User: The target is YjbL, a UPF0738 protein from Bacillus subtilis: MQNRIEILNATLSDDQLRLACQTEGNEAERKPSGQMLVDSDHFAFVYILELADSFEYVIIKEHVWPELKQAHAQKIPVVLEAGDQTIELAGLHEELEYLLENIKDNANYGEEMEEKVKRVFL

The starting minibinder is: SVYEIAKEFLRLRAKYKHIPLANDPIPEFANILLAVEDESQSPQLQKDLEGFLEKLKAALEEAAKQ

Predicted structure:
């Protein structure tokens, strides 16, 4: 079992963007790290959750990006619903803003990743 | 351990993320870390990630010479 949490869908309301996933239930305490990476091979933003001695990766692929853009424009908090836990992905909007700027004109992310990001976010 | 190496890499990234880096190792670090399918590959993955941690430190040292 990988430490990956794939986002199935997102529901935007006035006060939060709720990310739905399917996770196998254990009750490990998940802490938002405030950091997000780019998976340029699979075209995803990856928010990092911290466990006691490992990471979990919240995988936000292209089908979620339109809702993420809307939430980002208004800085609406993004929350993950993982089993019975609801976890705010603190710092996500700051990280997203940083990554969008870094992807511009950066060959290390690849042309296809940059093009996909521009199409939705810029 | 892979976790400890990645944790230190991310700590440095967060501390210095507003410093421009000429040879930014973060995108490749992320792709390698996120490509892990099986922890049995940990010795090689650990070595690769240690290399990128050293690259980040070197890039930060170079930027500090401004």
């Amino acid at each position: 079992m990988q430490n990956r949490i794939e986002i199935l869908n997102a529901t935007l309301s006035d006060d939060q963007l709720r990310l739905a996933c399917q996770t196998e239930g254990n009750e490990a305490e998940r802490k938002p790290s405030g950091q997000m990476l780019v998976d340029s091979d699979h075209f995803a933003f990856v928010y990092i959750l911290e466990l006691a001695d490992s990471f979990e990766y919240v995988i936000i692929k292209e089908h979620v990006w339109p809702e993420l853009k809307q939430a980002h424009a208004q800085k609406i908090p993004v929350v993950l619903e993982a089993g019975d836990q609801t976890i705010e992905l603190a710092g996500l909007h700051e990280e997203l803003e940083y990554l969008l700027e870094n992807i511009k004109d950066n060959a290390n992310y690849g042309e296809e990743m940059e093009e996909k990001v521009k199409r939705v976010f810029l | 351990s892979v976790y400890e190496i990645a944790k230190e890499f991310l700590r440095l990234r967060a501390k210095y993320k507003h410093i421009p880096l000429a040879n930014d190792p973060i995108p490749e670090f992320a792709n390698i870390l996120l490509a892990v399918e099986d922890e049995s590959q940990s010795p090689q993955l650990q070595k690769d990630l240690e290399g990128f941690l050293e690259k980040l430190k070197a890039a930060l040292e170079e930027a500090a010479k401004q």

Where do they meet?

Expert: The binder's first two helices cover a target sheet bearing Leu37, Val46, Phe55 and Tyr57. Around this hydrophobic patch, the binder reaches the target's Gln35 and Ser40 in loops, and Glu95, Tyr98, Asn108 and Tyr109 in helices. All structures and binding effects here are computed estimates, not measurements.

User: What would you expect serine in place of the binder's Ala14 to do to binding?

Expert: Probably nothing, going by the prediction. Either small side chain on helix 1 only grazes target Gln35. The starting design remains the current lead.

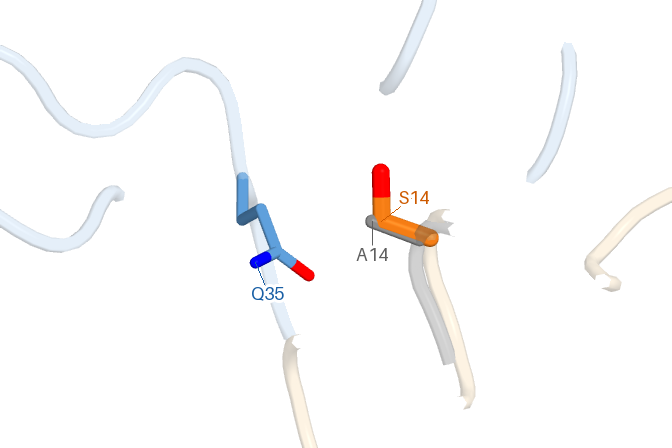
Serine in place of Ala14 near target Gln35, with the old side chain gray, the new one orange and target residues blue. Here and below, any dashes link polar atoms that lie close in one sampled model; the text counts only contacts that most of the models share.

User: In which direction do tyrosine in place of Leu10, isoleucine in place of Arg13 and lysine in place of Asn31 push binding?

Expert: Downward, as modelled. Tyr10 adds a hydrogen bond to target Tyr57, but Ile13 loses arginine's bonds to target Gln35, Met36 and Glu95. On helix 2, Lys31 trades hydrogen bonds with target Ser40 for a salt bridge with target Asp41. No single mutation can be blamed.

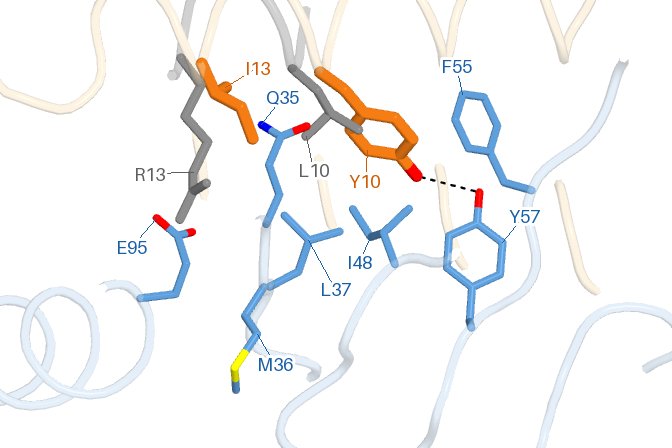
Tyrosine in place of Leu10 and isoleucine in place of Arg13, with target Gln35, Tyr57 and Glu95.

User: Quick q: does glutamine in place of Tyr3 improve binding?

Expert: No, predicted binding stays about the same. The ring rests against target Asp53, Ser54 and Phe55, while glutamine keeps only Ser54, suggesting that the ring is dispensable.

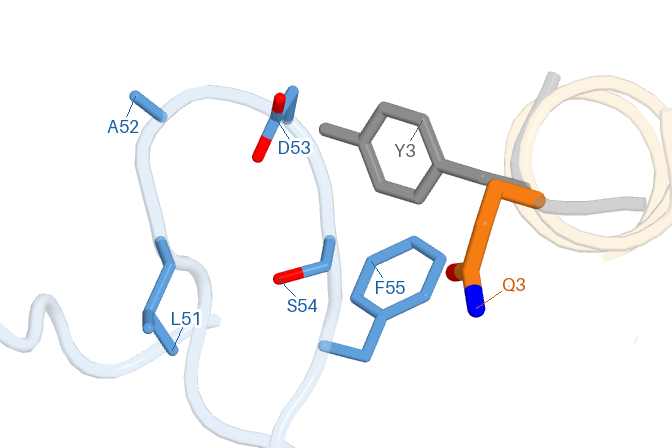
Glutamine in place of Tyr3, beside target Asp53, Ser54 and Phe55.

User: What would you expect from tryptophan in place of Tyr3, leucine in place of Arg13 and valine in place of Pro27?

Expert: Weaker predicted binding. Trp3 leaves target Phe55 and bonds to the backbone of target Asp53, while Val27 keeps proline's contacts with target Asn108 and Tyr109. Leu13 cannot make arginine's polar bonds, which may contribute.

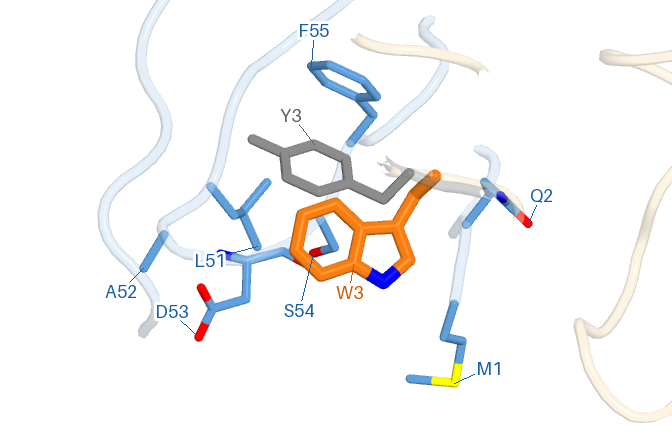
Tryptophan in place of Tyr3, beside target Asp53, Ser54 and Phe55.

User: Which way does binding go with leucine in place of Asp24, valine in place of Ala30 and histidine in place of Asn31?

Expert: Nowhere much, in the prediction. Loop residue Leu24 bonds through its backbone to target Asn108, Val30 still touches target Leu37, and position 31 switches its hydrogen bonding from target Ser40 to Asp41. Binder Leu10 and Leu34 lose some packing, so gains and losses may cancel.

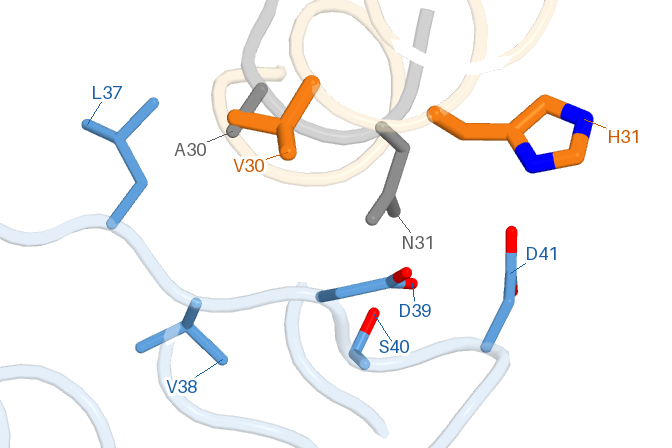
Histidine in place of Asn31 and valine in place of Ala30, with target Leu37, Ser40 and Asp41.

User: Does phenylalanine in place of Leu34 make it bind better?

Expert: Yes, predicted binding rises slightly. This helix 2 residue keeps its contacts with target Arg4, Asp39, Val46 and Tyr57, and the larger ring also reaches target Leu37, plausibly covering more hydrophobic surface. This becomes the current lead.

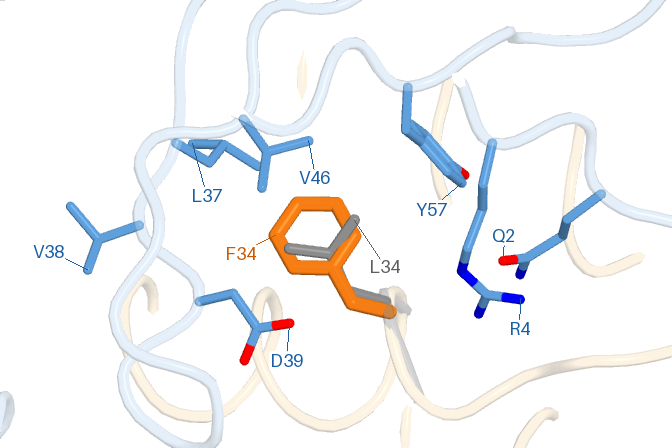
Phenylalanine in place of Leu34, among target Leu37, Asp39, Val46 and Tyr57.

User: What should lysine in place of His18, lysine in place of Asn31 and leucine in place of Phe34 do to binding?

Expert: They are expected to weaken it. Loop residue 18 loses its contact with target Tyr98, Lys31 again swaps target Ser40 for Asp41, and Leu34 gives up target Leu37 and Arg4.

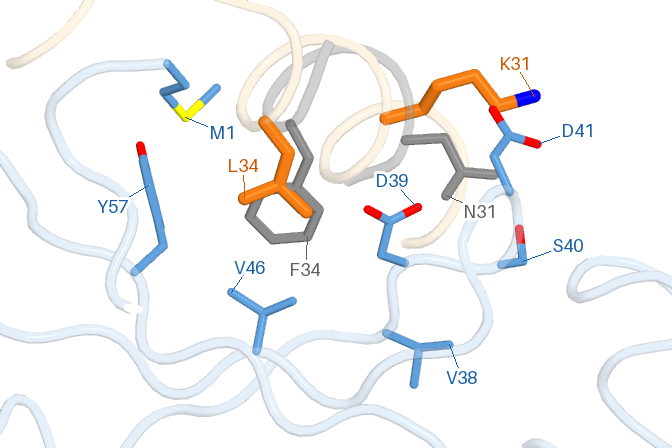
Leucine in place of Phe34 and lysine in place of Asn31, with target Ser40, Asp41, Val46 and Tyr57.

User: Where do tyrosine in place of Ala6, serine in place of Leu10 and leucine in place of Pro27 push binding?

Expert: Far downward in the prediction, and the binder shifts. Ser10 bonds to target Gln35 but loses leucine's packing against target Leu37, Ile48 and Phe55. Bulky Tyr6 leaves target Phe55 for Gln35 and Ile48, while Leu27 keeps proline's partners. Helix 1 probably fits the hydrophobic sheet less well.

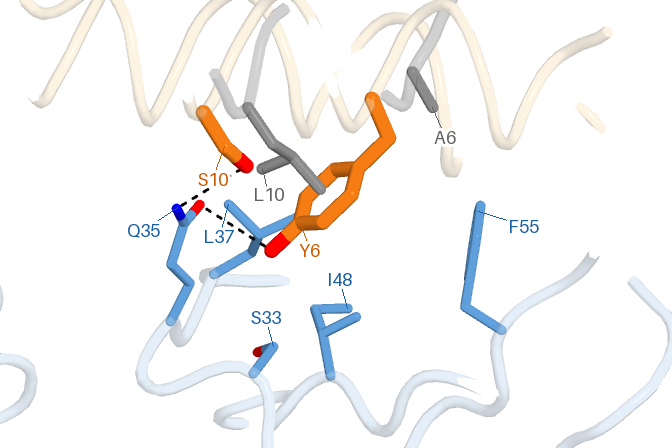
Serine in place of Leu10 and tyrosine in place of Ala6, with target Gln35, Leu37, Ile48 and Phe55.

User: Do glutamine in place of Tyr3, lysine in place of Pro27 and asparagine in place of Phe34 help?

Expert: No, predicted binding is far worse. The binder cannot be placed reliably, so its new contacts are unknown. Putting polar asparagine where a ring covered target Leu37, Val46 and Tyr57 is a plausible cause, though this trial does not isolate it.

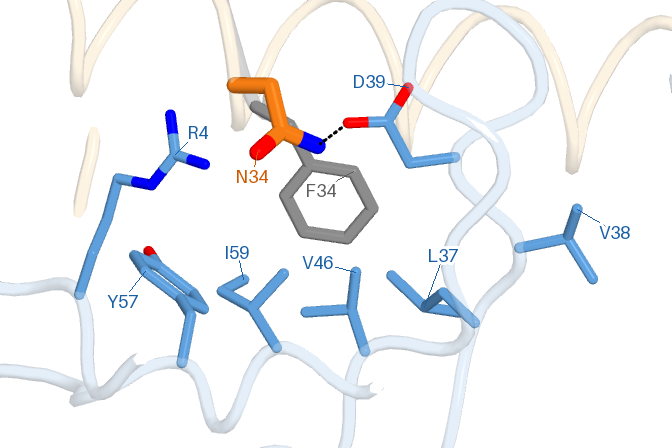
Asparagine in place of Phe34, with target Leu37, Val46 and Tyr57.

User: What would lysine in place of Ala14, leucine in place of Phe34 and glutamate in place of Gly51 do to binding, if anything?

Expert: They are predicted to strengthen it. The mutated residues hardly explain why: Lys14 only brushes target Gln35, Leu34 keeps the ring's packing partners, and Glu51 on helix 3 has no lasting target contact. Elsewhere, binder Phe9 gains target Leu37, and binder Glu37 takes over from Leu33 against target Tyr57. All three mutations enter the current lead.

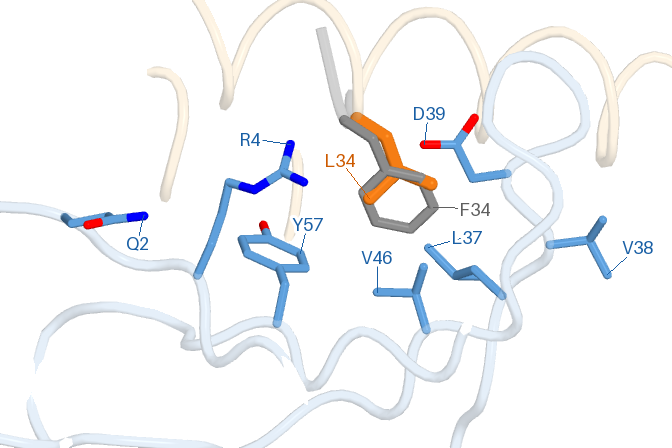
Leucine in place of Phe34, among target Leu37, Asp39, Val46 and Tyr57.

User: In which direction do arginine in place of Lys7, alanine in place of Ser42 and phenylalanine in place of Leu49 move binding?

Expert: Steeply downward, as computed. Arg7 on helix 1 leaves target Phe55 for a salt bridge with target Glu50 and a bond to the neighboring Leu51 backbone. The binder shifts, and its Leu10 loses target Leu37. Positions 42 and 49, on helix 3, stay off the interface.

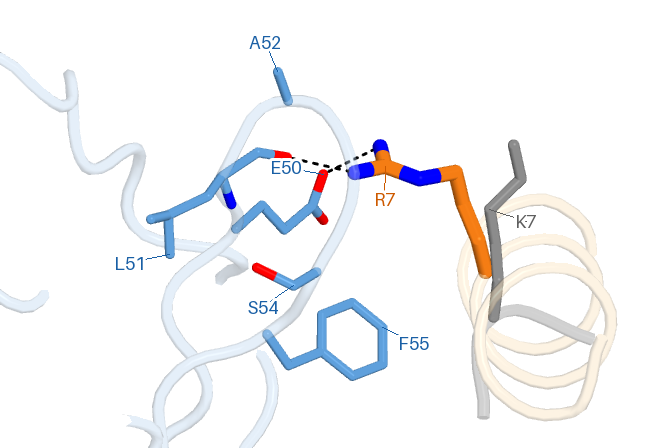
Arginine in place of Lys7, near target Glu50, Leu51 and Phe55.

User: Is binding better with tyrosine in place of His18, arginine in place of Asn23 and lysine in place of Asn31?

Expert: No, it is predicted to be much worse. The new residues bond to target Glu95, Asp105 and Asp41 respectively, but position 31 loses target Ser40, and binder Lys17 loses its bonds to target Glu95 and Tyr98. The new polar contacts may displace more useful ones.

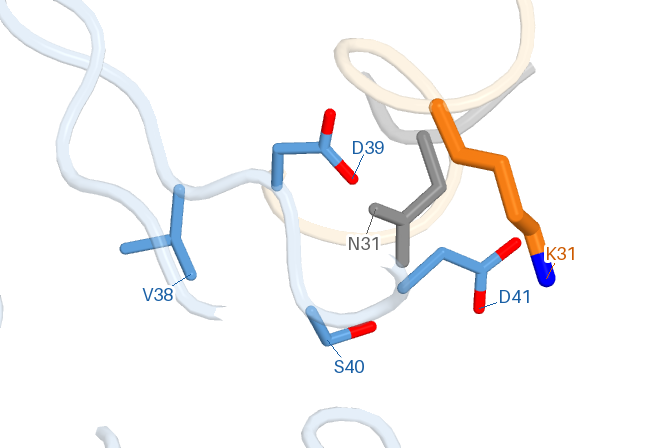
Lysine in place of Asn31, beside target Ser40 and Asp41.

User: What do you expect of histidine in place of Tyr3, methionine in place of Arg13 and tyrosine in place of Asp24?

Expert: Much weaker modelled binding. His3 retains tyrosine's packing, and Tyr24 bonds through its backbone to target Asn108. Uncharged Met13 loses all of arginine's contacts, including the salt bridge to target Glu95, which may be part of the cost.

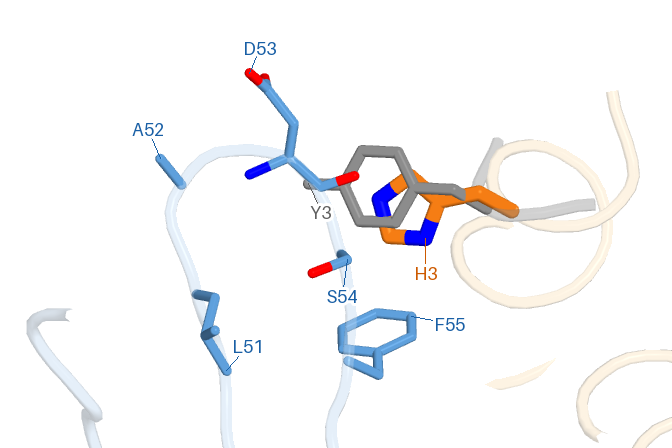
Histidine in place of Tyr3, beside target Asp53, Ser54 and Phe55.

User: Which way do arginine in place of Asn23, serine in place of Asp24 and lysine in place of Asn31 push binding?

Expert: Downward, by prediction. Both loop positions have little target contact before or after, while Lys31 again leaves target Ser40 for Asp41. Every trial containing Lys31 has fared worse, which casts suspicion on it, although it never appears alone.

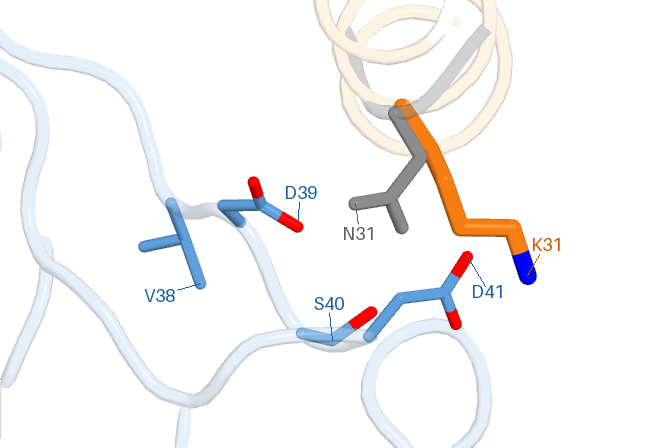
Lysine in place of Asn31, with target Asp39, Ser40 and Asp41.

User: Quick q: do aspartate in place of Lys7, isoleucine in place of Arg13 and lysine in place of Pro27 improve binding?

Expert: No, computed binding is about level. Asp7 still touches target Phe55, and Ile13 loses arginine's polar network. Lys27 adds hydrogen bonds to target Ser40 and the Asn108 backbone, perhaps compensating. Losing Arg13 is evidently tolerable in some combinations.

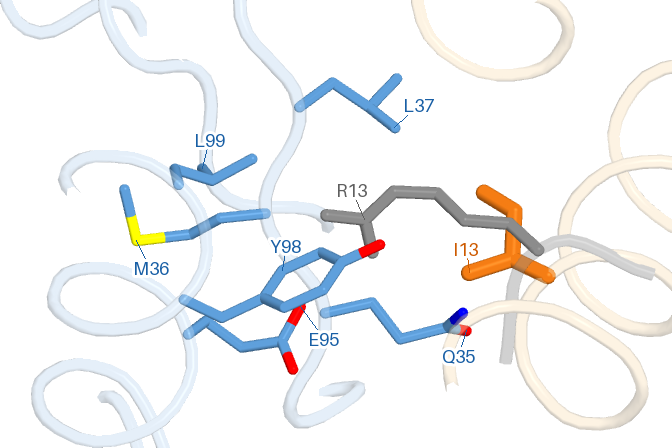
Isoleucine in place of Arg13, with target Gln35, Met36, Leu37 and Glu95.

User: What would phenylalanine in place of Lys17, methionine in place of Pro27 and lysine in place of Leu34 do to binding?

Expert: Weaken it greatly, according to the prediction, which finds no dependable placement. Phenylalanine cannot keep Lys17's salt bridge to target Glu95, and Lys34 puts a charge where leucine covered the target's hydrophobic patch. Either could matter.

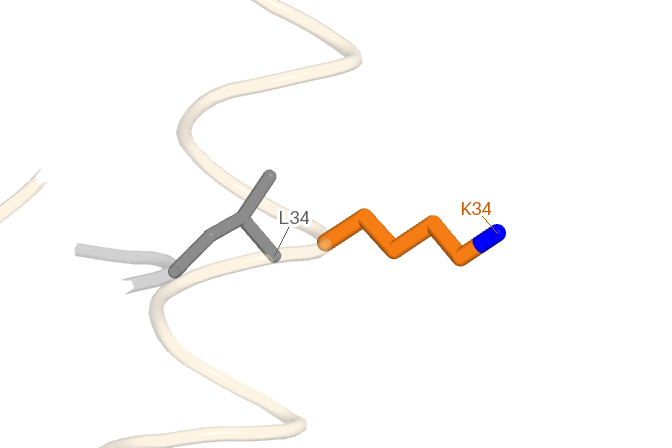
Lysine in place of Leu34, with the old binder laid onto the new pose.

User: Where does binding go with serine in place of Asp24, alanine in place of Pro25 and lysine in place of Ser42?

Expert: It is expected to stay roughly put. Ser24 settles against target Asn108 as binder Pro27 loses that contact. Positions 25 and 42 have no steady target partner either way.

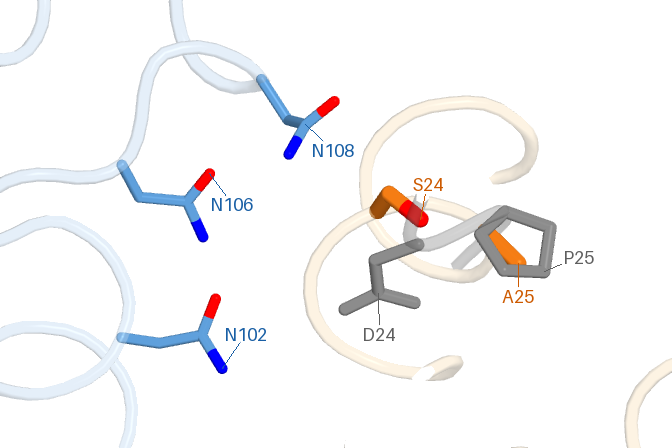
Serine in place of Asp24 and alanine in place of Pro25, near target Asn102, Asn106 and Asn108.

User: Does phenylalanine in place of Leu49 help on its own?

Expert: No, predicted binding is worse. Neither side chain holds on to the target, so the contacts do not explain it. The larger ring might disturb the binder's own packing.

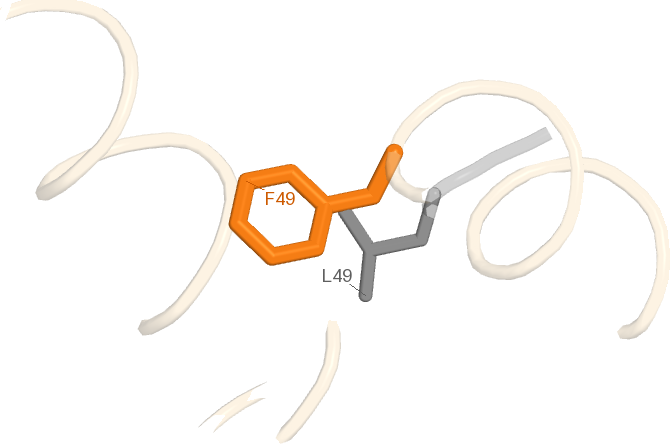
Phenylalanine in place of the binder's Leu49.

User: What would you expect from arginine in place of Lys7, alanine in place of Ser42 and aspartate in place of the binder's Glu50?

Expert: Much stronger predicted binding, making this the current lead. Arg7 stays against target Phe55, and Ala42 and Asp50 lie off the interface. The backbones of binder Leu34 and Val36 gain bonds to target Arg4, while binder Glu37 and Asp38 lose contacts with target Tyr57 and Arg4. These exchanges do not clearly explain so large a gain. Arg7 and Ala42 fared far worse alongside Phe49, so their context appears to matter.

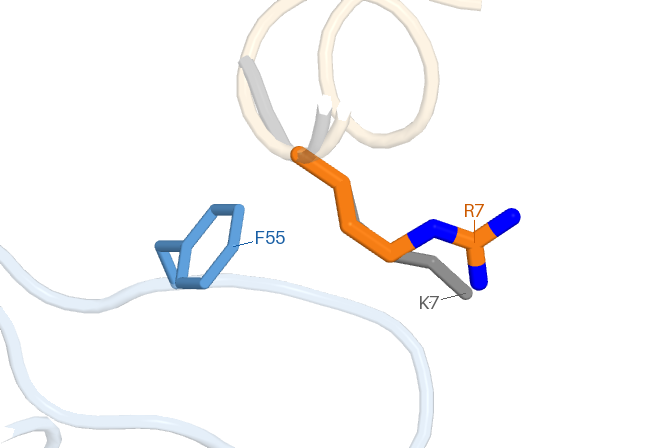
Arginine in place of Lys7, beside target Phe55.

User: Which design is best overall?

Expert: That one, predicted to bind far better than the start. It carries Arg7, Lys14, Ala42, Asp50 and Glu51, with position 34 back to leucine: SVYEIAREFLRLRKKYKHIPLANDPIPEFANILLAVEDESQAPQLQKDLDEFLEKLKAALEEAAKQ

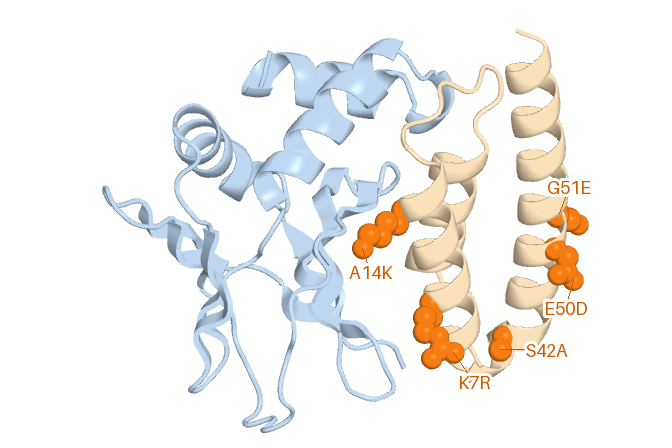
The final complex, with the target pale blue, the binder pale orange and side chains that differ from the start as orange spheres.

User: What does this target want from a binder?

Expert: The predictions favor hydrophobic cover for the target's Leu37, Val46, Phe55 and Tyr57: leucine at binder position 10 and leucine or phenylalanine at 34, supported by Phe9 and small side chains at 6 and 30. Around that patch, they favor binder Arg13 and Lys17 pairing with target Glu95, and a neutral hydrogen-bonding residue at 31, such as asparagine facing target Ser40. Binder Pro27 rests against target Asn108 and Tyr109, though that position, like 3, seems more adaptable.

They disfavor phenylalanine at binder position 49. On evidence from combined mutations only, they also disfavor polar residues at 34, serine at 10 with tyrosine at 6, lysine at 31 and, usually, losing Arg13. Both of the larger predicted gains keep the central interface chemistry and include helix 3 mutations, so positions away from the target deserve attention too.